# Binder Variants at a Helical Face of GCN5

The target was N-acetyltransferase GCN5, an enzyme family best known for acetylating histones; the chain used may be only one domain of it. The binder was a 68-residue minibinder. Both the structures and the binding outcomes described here are computational estimates drawn from predicted interfaces, and none has been measured.

Target sequence: MKNLNLLINKLYSKNHNEAYKTFLFLENESLKSNITYCFFDSFLEMIDNENSYIRTRGLLLISANAQWDIDNKIEINIDSILSHIVDKKPSVSRMFIKSIPNITKYKENLINRIKMELSNADISIYNNNMKPLVEKDINDTLSNIS

Starting design: MKKFTKLEKEILAAIKKDYGDPSEPLYKLIDEIEGENPEQNMFVENILDEVDSEEEDQVKAIEAYFKQ

Computed backbone of the complex, before any changes:
């Protein structure tokens, strides 16, 4: 637990290599066990950050903890979490949309809500460089979640 | 003025090498540069989000963005 607190803090590091390596380690551990689930509220705080990398790390750690979310914190915070399907930065949207199967695999009761948000996403706010990429990810993810 | 990081130089080099058809939309070229590090992809995509999609010479626009 003490070492995990230090790793959580490193997710905010201005050293990109340190922050990303820490994120990758924590994401991999979260997919294997519930060891990071006690930091779920910390991950929620990250998704409001002004930095797009920090928002993405938070969203992906939330998604990676979906199978461990016995407190239904994803459902409780679903409006805030799903608002990132159309994040201010389309790069965040792409990463989060691709992680959505990690949620729908274990949260059957959220599948219909998530499909609705994906189908109704207003991506017209993105420029012509990014809009086709987000649209592709939405369509691919919809195909993967029955 | 900001010096390009190693990552920024690698991205610019890949774009210049592969962006040889002016009729090809830049987003298709970038989508083909699939990095194994997702945050490197996000860095490129954040640049594409900042660059004017109507700019005729998007390589030059990306270079100008890096120099700021």
């Amino acid at each position: 637990m003490k070492n995990l607190n230090l790793l959580i803090n490193k997710l905010y590091s201005k050293n990109h290599n340190e922050a990303y390596k820490t994120f990758l380690f924590l994401e991999n551990e979260s997919l294997k066990s519930n060891i990071t689930y006690c930091f779920f509220d910390s991950f929620l705080e990250m998704i409001d950050n002004e930095n797009s990398y920090i928002r993405t790390r938070g969203l992906l750690l939330i998604s990676a903890n979906a199978q461990w979310d016995i407190d239904n914190k994803i459902e409780i915070n679903i409006d805030s979490i799903l608002s990132h399907i159309v994040d201010k930065k389309p790069s965040v949207s792409r990463m989060f949309i691709k992680s959505i199967p990690n949620i729908t695999k274990y949260k059957e009761n959220l599948i219909n809500r998530i499909k609705m948000e994906l189908s109704n996403a207003d991506i017209s706010i993105y420029n012509n460089n990014m809009k086709p990429l987000v649209e592709k990810d939405i369509n691919d993810t919809l195909s993967n979640i029955s | 003025m900001k010096k390009f990081t190693k990552l920024e130089k690698e991205i610019l080099a890949a774009i210049k090498k592969d962006y040889g058809d002016p009729s090809e939309p830049l987003y298709k070229l970038i989508d083909e540069i699939e990095g194994e590090n997702p945050e490197q992809n996000m860095f490129v995509e954040n640049i594409l989000d900042e660059v004017d999609s109507e700019e005729e010479d998007q390589v030059k626009a990306i270079e100008a963005y890096f120099k700021q």

## The site and the starting interface

The site is a mostly helical face of the target. Y20 and Y53 offer aromatic surface, M95, M130 and L133 offer nonpolar surface, and R57, K89 and R94 carry positive charge. A loop around N127 to N129 borders it.

In the starting model, binder helix 3 did most of the work. M42 sat among target S52, Y53, T56, S91 and M95, while E39, E45, D49 and E50 paired with the basic residues. Helix 2 added Y27 and D31 near target L133. Each variant below was compared with the running best, which at first was this design.

## Helix 3 across the target face

The first variant carried the substitutions N37R and A64D. N37, in the loop before helix 3, packed against target Y20; A64, in helix 4, had no steady contact. The variant was a poorer predicted binder, and the running best stayed. The model no longer placed the binder with confidence, so the contacts could not show which substitution mattered.

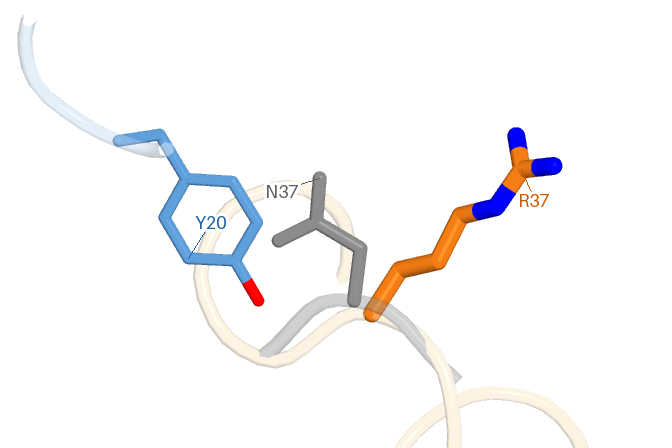
Close-up of N37R near target Y20, with the old side chain in gray, the new one in orange and the target in blue. Dashes in these pictures mark polar contacts in a single prediction; a bond that most other predictions lack is treated as absent in the text.

The next variant combined M42N and E45M in helix 3. M42 filled the nonpolar patch described above, and E45 formed a salt bridge with target R94 and packed on M130. Predicted binding was greatly reduced, and the substitutions were dropped. No reliable interface was modelled. A likely contributor is M42N, which put a short polar side chain where a long nonpolar one had been.

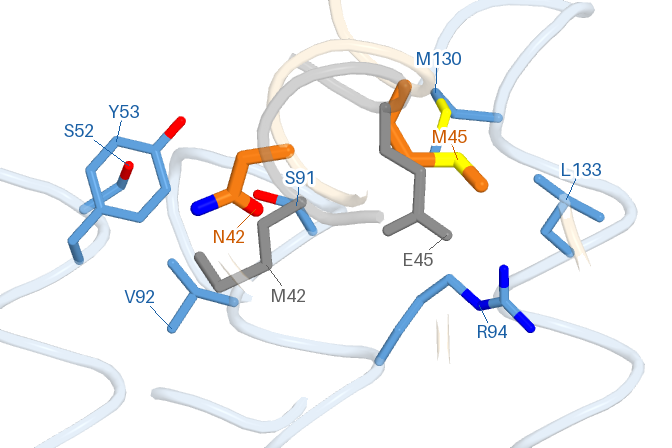
Close-up of M42N and E45M, laid onto the earlier design's pose, with target S52, Y53, S91, V92, R94, M130 and L133.

N37R then returned with P38I and Y65F. P38, at the start of helix 3, packed on target Y20 and M95, whereas Y65 in helix 4 had no steady contact. This was again a poorer predicted binder, so the running best was kept. The pose was too uncertain to read new contacts or to separate the three effects.

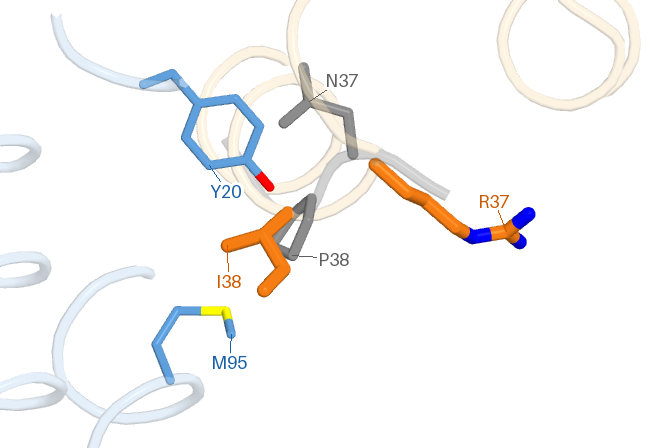
Close-up of P38I and N37R near target Y20 and M95.

Further along helix 3, D49W and E50G were tried with E36H in helix 2. D49 and E50 both formed salt bridges with target K89; D49 also packed on P90, and its backbone hydrogen-bonded to N127. E36 had no steady contact. The variant fell far behind the running best in predicted binding and was set aside. Its placement was not dependable, but the loss of two negative charges near K89 may have contributed.

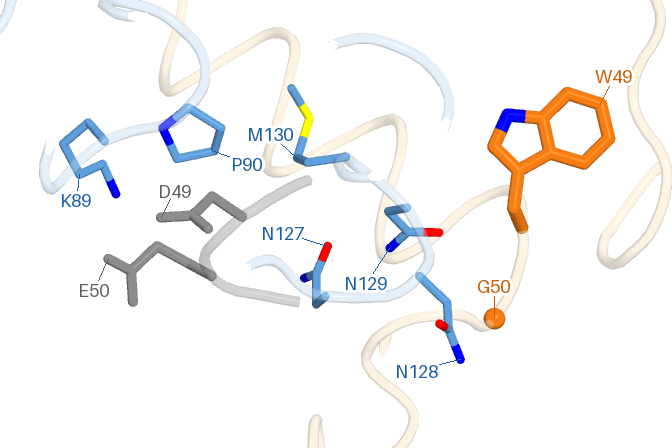
Close-up of D49W and E50G, laid onto the earlier design's pose, with target K89, P90, N127, N128, N129 and M130.

The fifth variant paired E39R with E45N. E39 packed on target Y20 and Y53 and formed a salt bridge with R57; E45 still had its salt bridge with R94 and its packing on M130. Predicted binding dropped sharply, and neither substitution was kept. With no trustworthy interface to inspect, the plainest inference is that E39R set a positive charge against the positive R57.

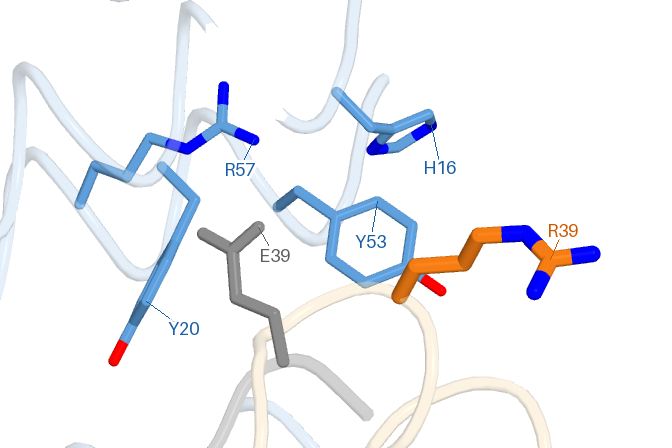
Close-up of E39R, laid onto the earlier design's pose, with target H16, Y20, Y53 and R57.

L48K and E50H came next, together with L26T in helix 2. The L48 side chain packed on target N129 while its backbone hydrogen-bonded to N127 and N129; E50 paired with K89, and L26 made only slight contact with N129. The result was a much poorer predicted binder, and the running best was unchanged. The modelled pose was again unreliable. L48K may have hurt by replacing a nonpolar side chain with a charged one.

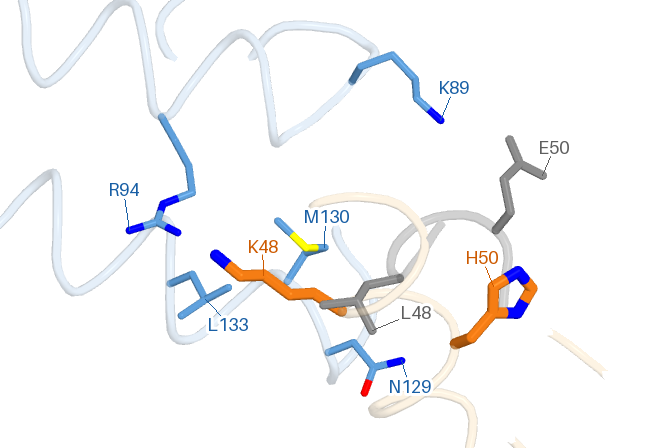
Close-up of L48K and E50H, laid onto the earlier design's pose, with target K89, R94, N129, M130 and L133.

## Helix 2 and its neighbors

Two helix 2 residues without steady target contacts, S23 and I30, were changed in the substitutions S23I and I30S. The variant was a far better predicted binder and became the running best. I23 touched target N129 only lightly, and S30 touched nothing steadily. Elsewhere, binder F4 now packed on target H16 and Y53, and the Y27 side chain hydrogen-bonded to the backbone of N129, while Y27, D31 and N37 lost their packing on P132, L133 and Y20. The gain may therefore reflect a shifted binder more than direct contact by the new residues, and the two substitutions were not separated.

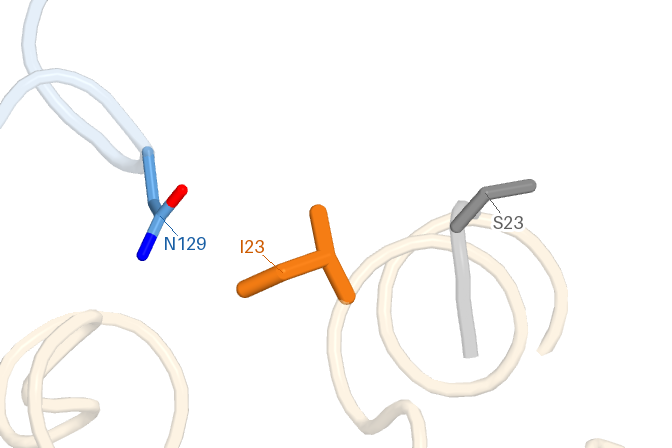
Close-up of S23I near target N129, with the old binder laid onto the new pose.

On this new background, K2Q, E39Q and L48R were combined. The K2 backbone hydrogen-bonded with that of target K14. E39 now hydrogen-bonded to H16 as well as pairing with R57 and packing on H16, Y20 and Y53, and L48 packed on N129 and M130. Predicted binding was greatly reduced, and the changes were discarded. The variant's pose could not be trusted; losing the negative charge of E39 opposite R57 is one plausible cause among three substitutions.

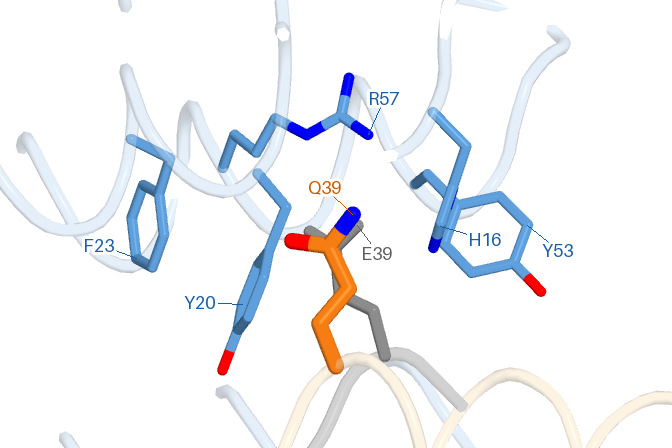
Close-up of E39Q with target H16, Y20, F23, Y53 and R57.

Another variant joined Y27F, N37R and E45L. Y27 packed on target N129 and hydrogen-bonded to its backbone, N37 had no steady contact in this background, and E45 held its salt bridge with R94 and packed on M130. It was a better predicted binder, and all three substitutions were carried forward. F27 packed on N129 and L133, R37 remained without a steady contact, and L45 packed on S91 and M130. Added nonpolar surface near M130 and L133 may have outweighed the lost polar contacts, though no substitution was tested alone.

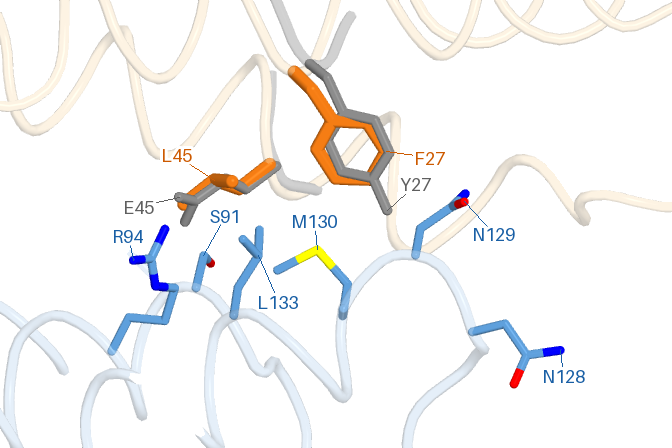
Close-up of E45L and Y27F with target S91, R94, N128, N129, M130 and L133.

I23P, E39D and V59I followed. I23 lightly touched target N129, E39 kept its contacts with H16, Y20, Y53 and R57, and V59 in helix 4 had no steady contact. This variant was a far poorer predicted binder, so the running best stood. No dependable pose emerged. Aspartate keeps the charge of E39 but is shorter, which may have weakened its reach to R57; the other substitutions could also have contributed.

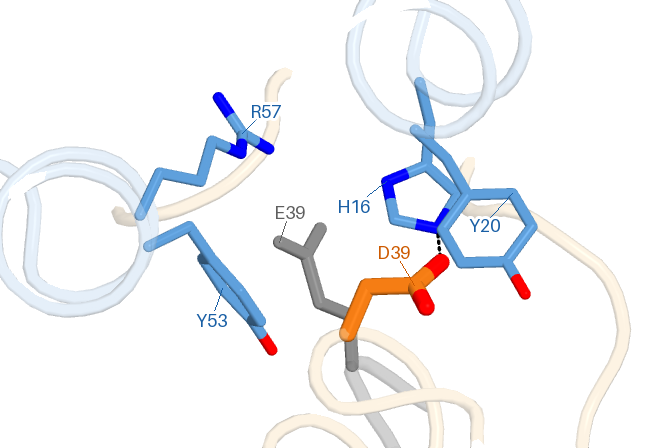
Close-up of E39D with target H16, Y20, Y53 and R57.

## The start of helix 3

P38I and Y65F were then tested without a change at position 37. P38 packed on target Y20 and M95, and Y65 had no steady contact. Predicted binding was much reduced, and the pair was not kept. This time the interface could be read: I38 touched Y20, F23, T56, L60 and M95, and binder N41 gained packing on M95. More contacts thus accompanied a worse prediction, and the contacts do not explain why.

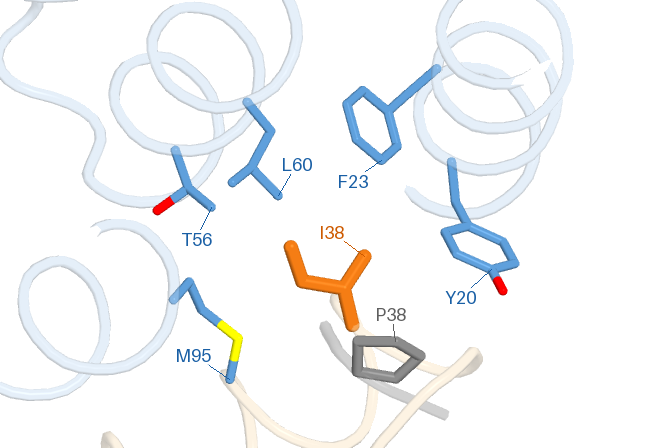
Close-up of P38I with target Y20, F23, T56, L60 and M95.

## F4 and the N-terminal loop

F4V was paired with F43M. F4, in the N-terminal loop, packed on target H16; F43, in helix 3, hydrogen-bonded to Y53 through its backbone. The variant was a poorer predicted binder and was not adopted. V4 had no steady contact, while M43 kept the backbone bond. Loss of the aromatic ring beside H16 is a reasonable explanation, but not an isolated one.

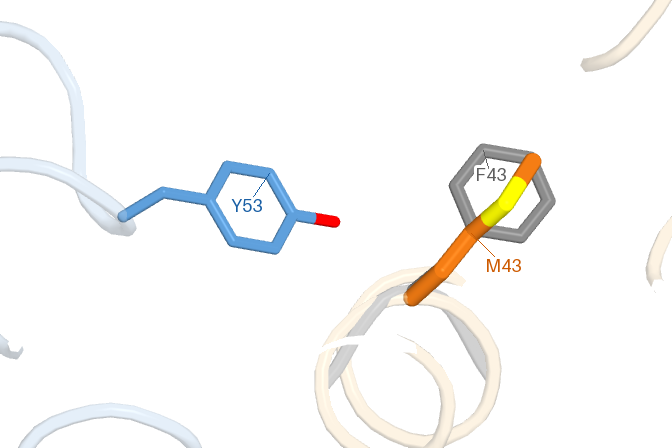
Close-up of F43M near target Y53.

Position 4 changed again in F4G, alongside F43L and D49W. F4 still packed on target H16, F43 had its backbone bond to Y53, and D49 paired with K89, packed on P90 and hydrogen-bonded to N127 through its backbone. Predicted binding was reduced, leaving the running best in place. G4 made no steady contact and L43 kept its bond. W49 packed on P90, Y126, N127 and M130 but lost the salt bridge with K89. Extra packing evidently did not compensate for the combined losses.

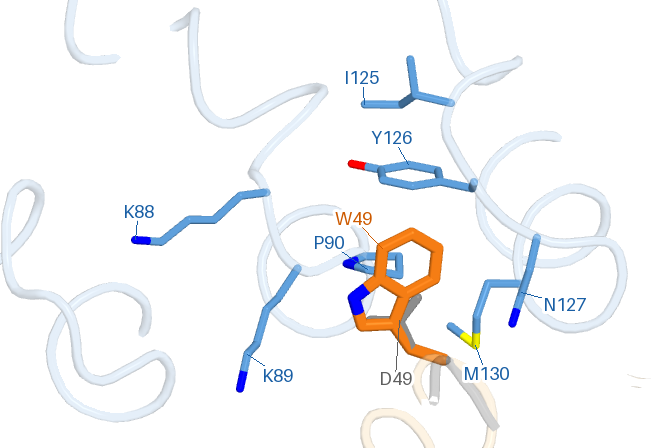
Close-up of D49W with target K88, K89, P90, I125, Y126, N127 and M130.

A third change at this position, F4L, came with K9Q and D21T. Only F4 had a steady target contact, its packing on H16. The variant ranked as a poorer predicted binder and was rejected. L4 lost that contact, and Q9 and T21 made none. A nonpolar but non-aromatic side chain apparently did not replace phenylalanine here.

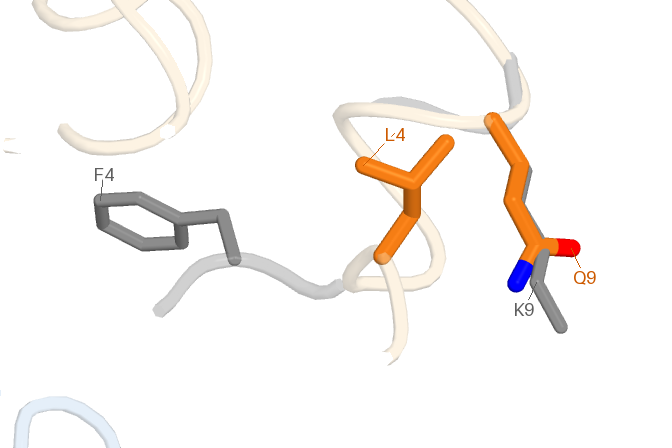
Close-up of F4L and K9Q, with the old binder laid onto the new pose and no target residue close enough to be drawn.

M1Q, F27L and E50F were combined next. M1 had no steady contact, F27 packed on target N129 and L133, and E50 only grazed K89 and N127. Predicted binding was essentially unchanged, and the running best was retained. L27 kept L133 but not N129, and Q1 and F50 made no steady contact. Binder F4, E34 and D49 also lost contacts with H16, R94 and K89, so the contacts alone do not account for the level result.

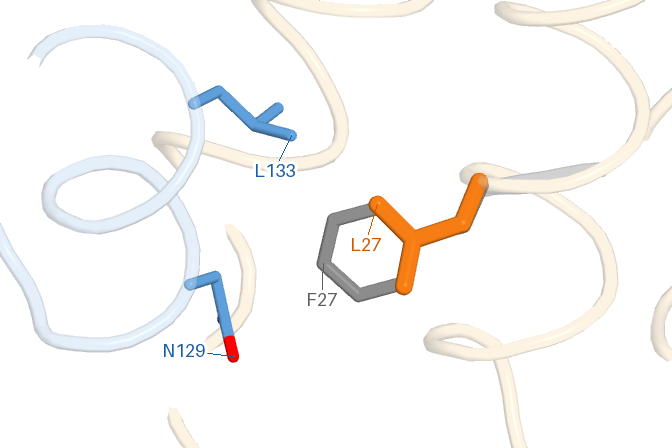
Close-up of F27L near target N129 and L133.

Finally, K2E was joined by E54S. K2 lay lightly against target K14 and N15, and E54, in the loop after helix 3, had no steady contact. The variant was a better predicted binder and became the running best. E2 hydrogen-bonded to N15, packed on it, and shared a backbone hydrogen bond with K14; S54 still touched nothing steadily. Replacing a positive charge with a negative one near K14 may have helped, although E54S was not tested separately.

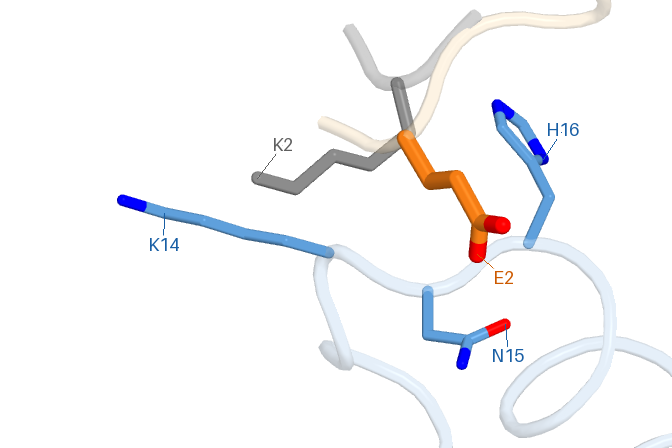
Close-up of K2E with target K14, N15 and H16.

## The complete interface

The last variant was the best overall, and its predicted binding was far better than that of the starting design. It carried K2E, S23I, Y27F, I30S, N37R, E45L and E54S.

Best design: MEKFTKLEKEILAAIKKDYGDPIEPLFKLSDEIEGERPEQNMFVLNILDEVDSSEEDQVKAIEAYFKQ

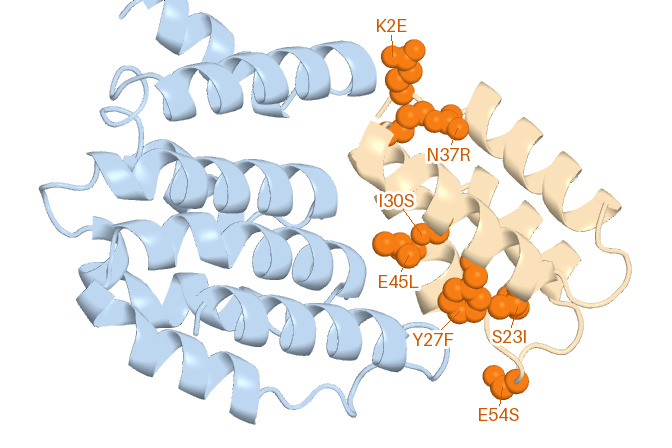
The whole final complex, with the target in pale blue, the binder in pale orange and the side chains that differ from the start as orange spheres.

## What this target wants from a binder

The predictions favor a helix 3 that is nonpolar at its center and negative where it meets basic residues. Position 42 appears to need a long nonpolar side chain among target Y53, S91 and M95. Position 39 favors glutamate, near H16 and R57: arginine, glutamine and aspartate all appeared in much poorer variants, always with other changes. Leucine suits position 45 beside M130, although its benefit was not isolated.

Leucine at 48 and aspartate at 49 are the safer choices near N127 to N129 and K89; lysine or arginine at 48 and tryptophan at 49 are best avoided. Proline is favored at 38, since both variants with isoleucine did worse, each alongside Y65F.

At the edges, phenylalanine at position 4 is favored beside H16, glutamate at 2 beside K14 and N15, and a nonpolar residue at 27 beside L133. Contact number alone is a poor guide: isoleucine at 38 and tryptophan at 49 both touched more of the target in variants predicted to bind less well.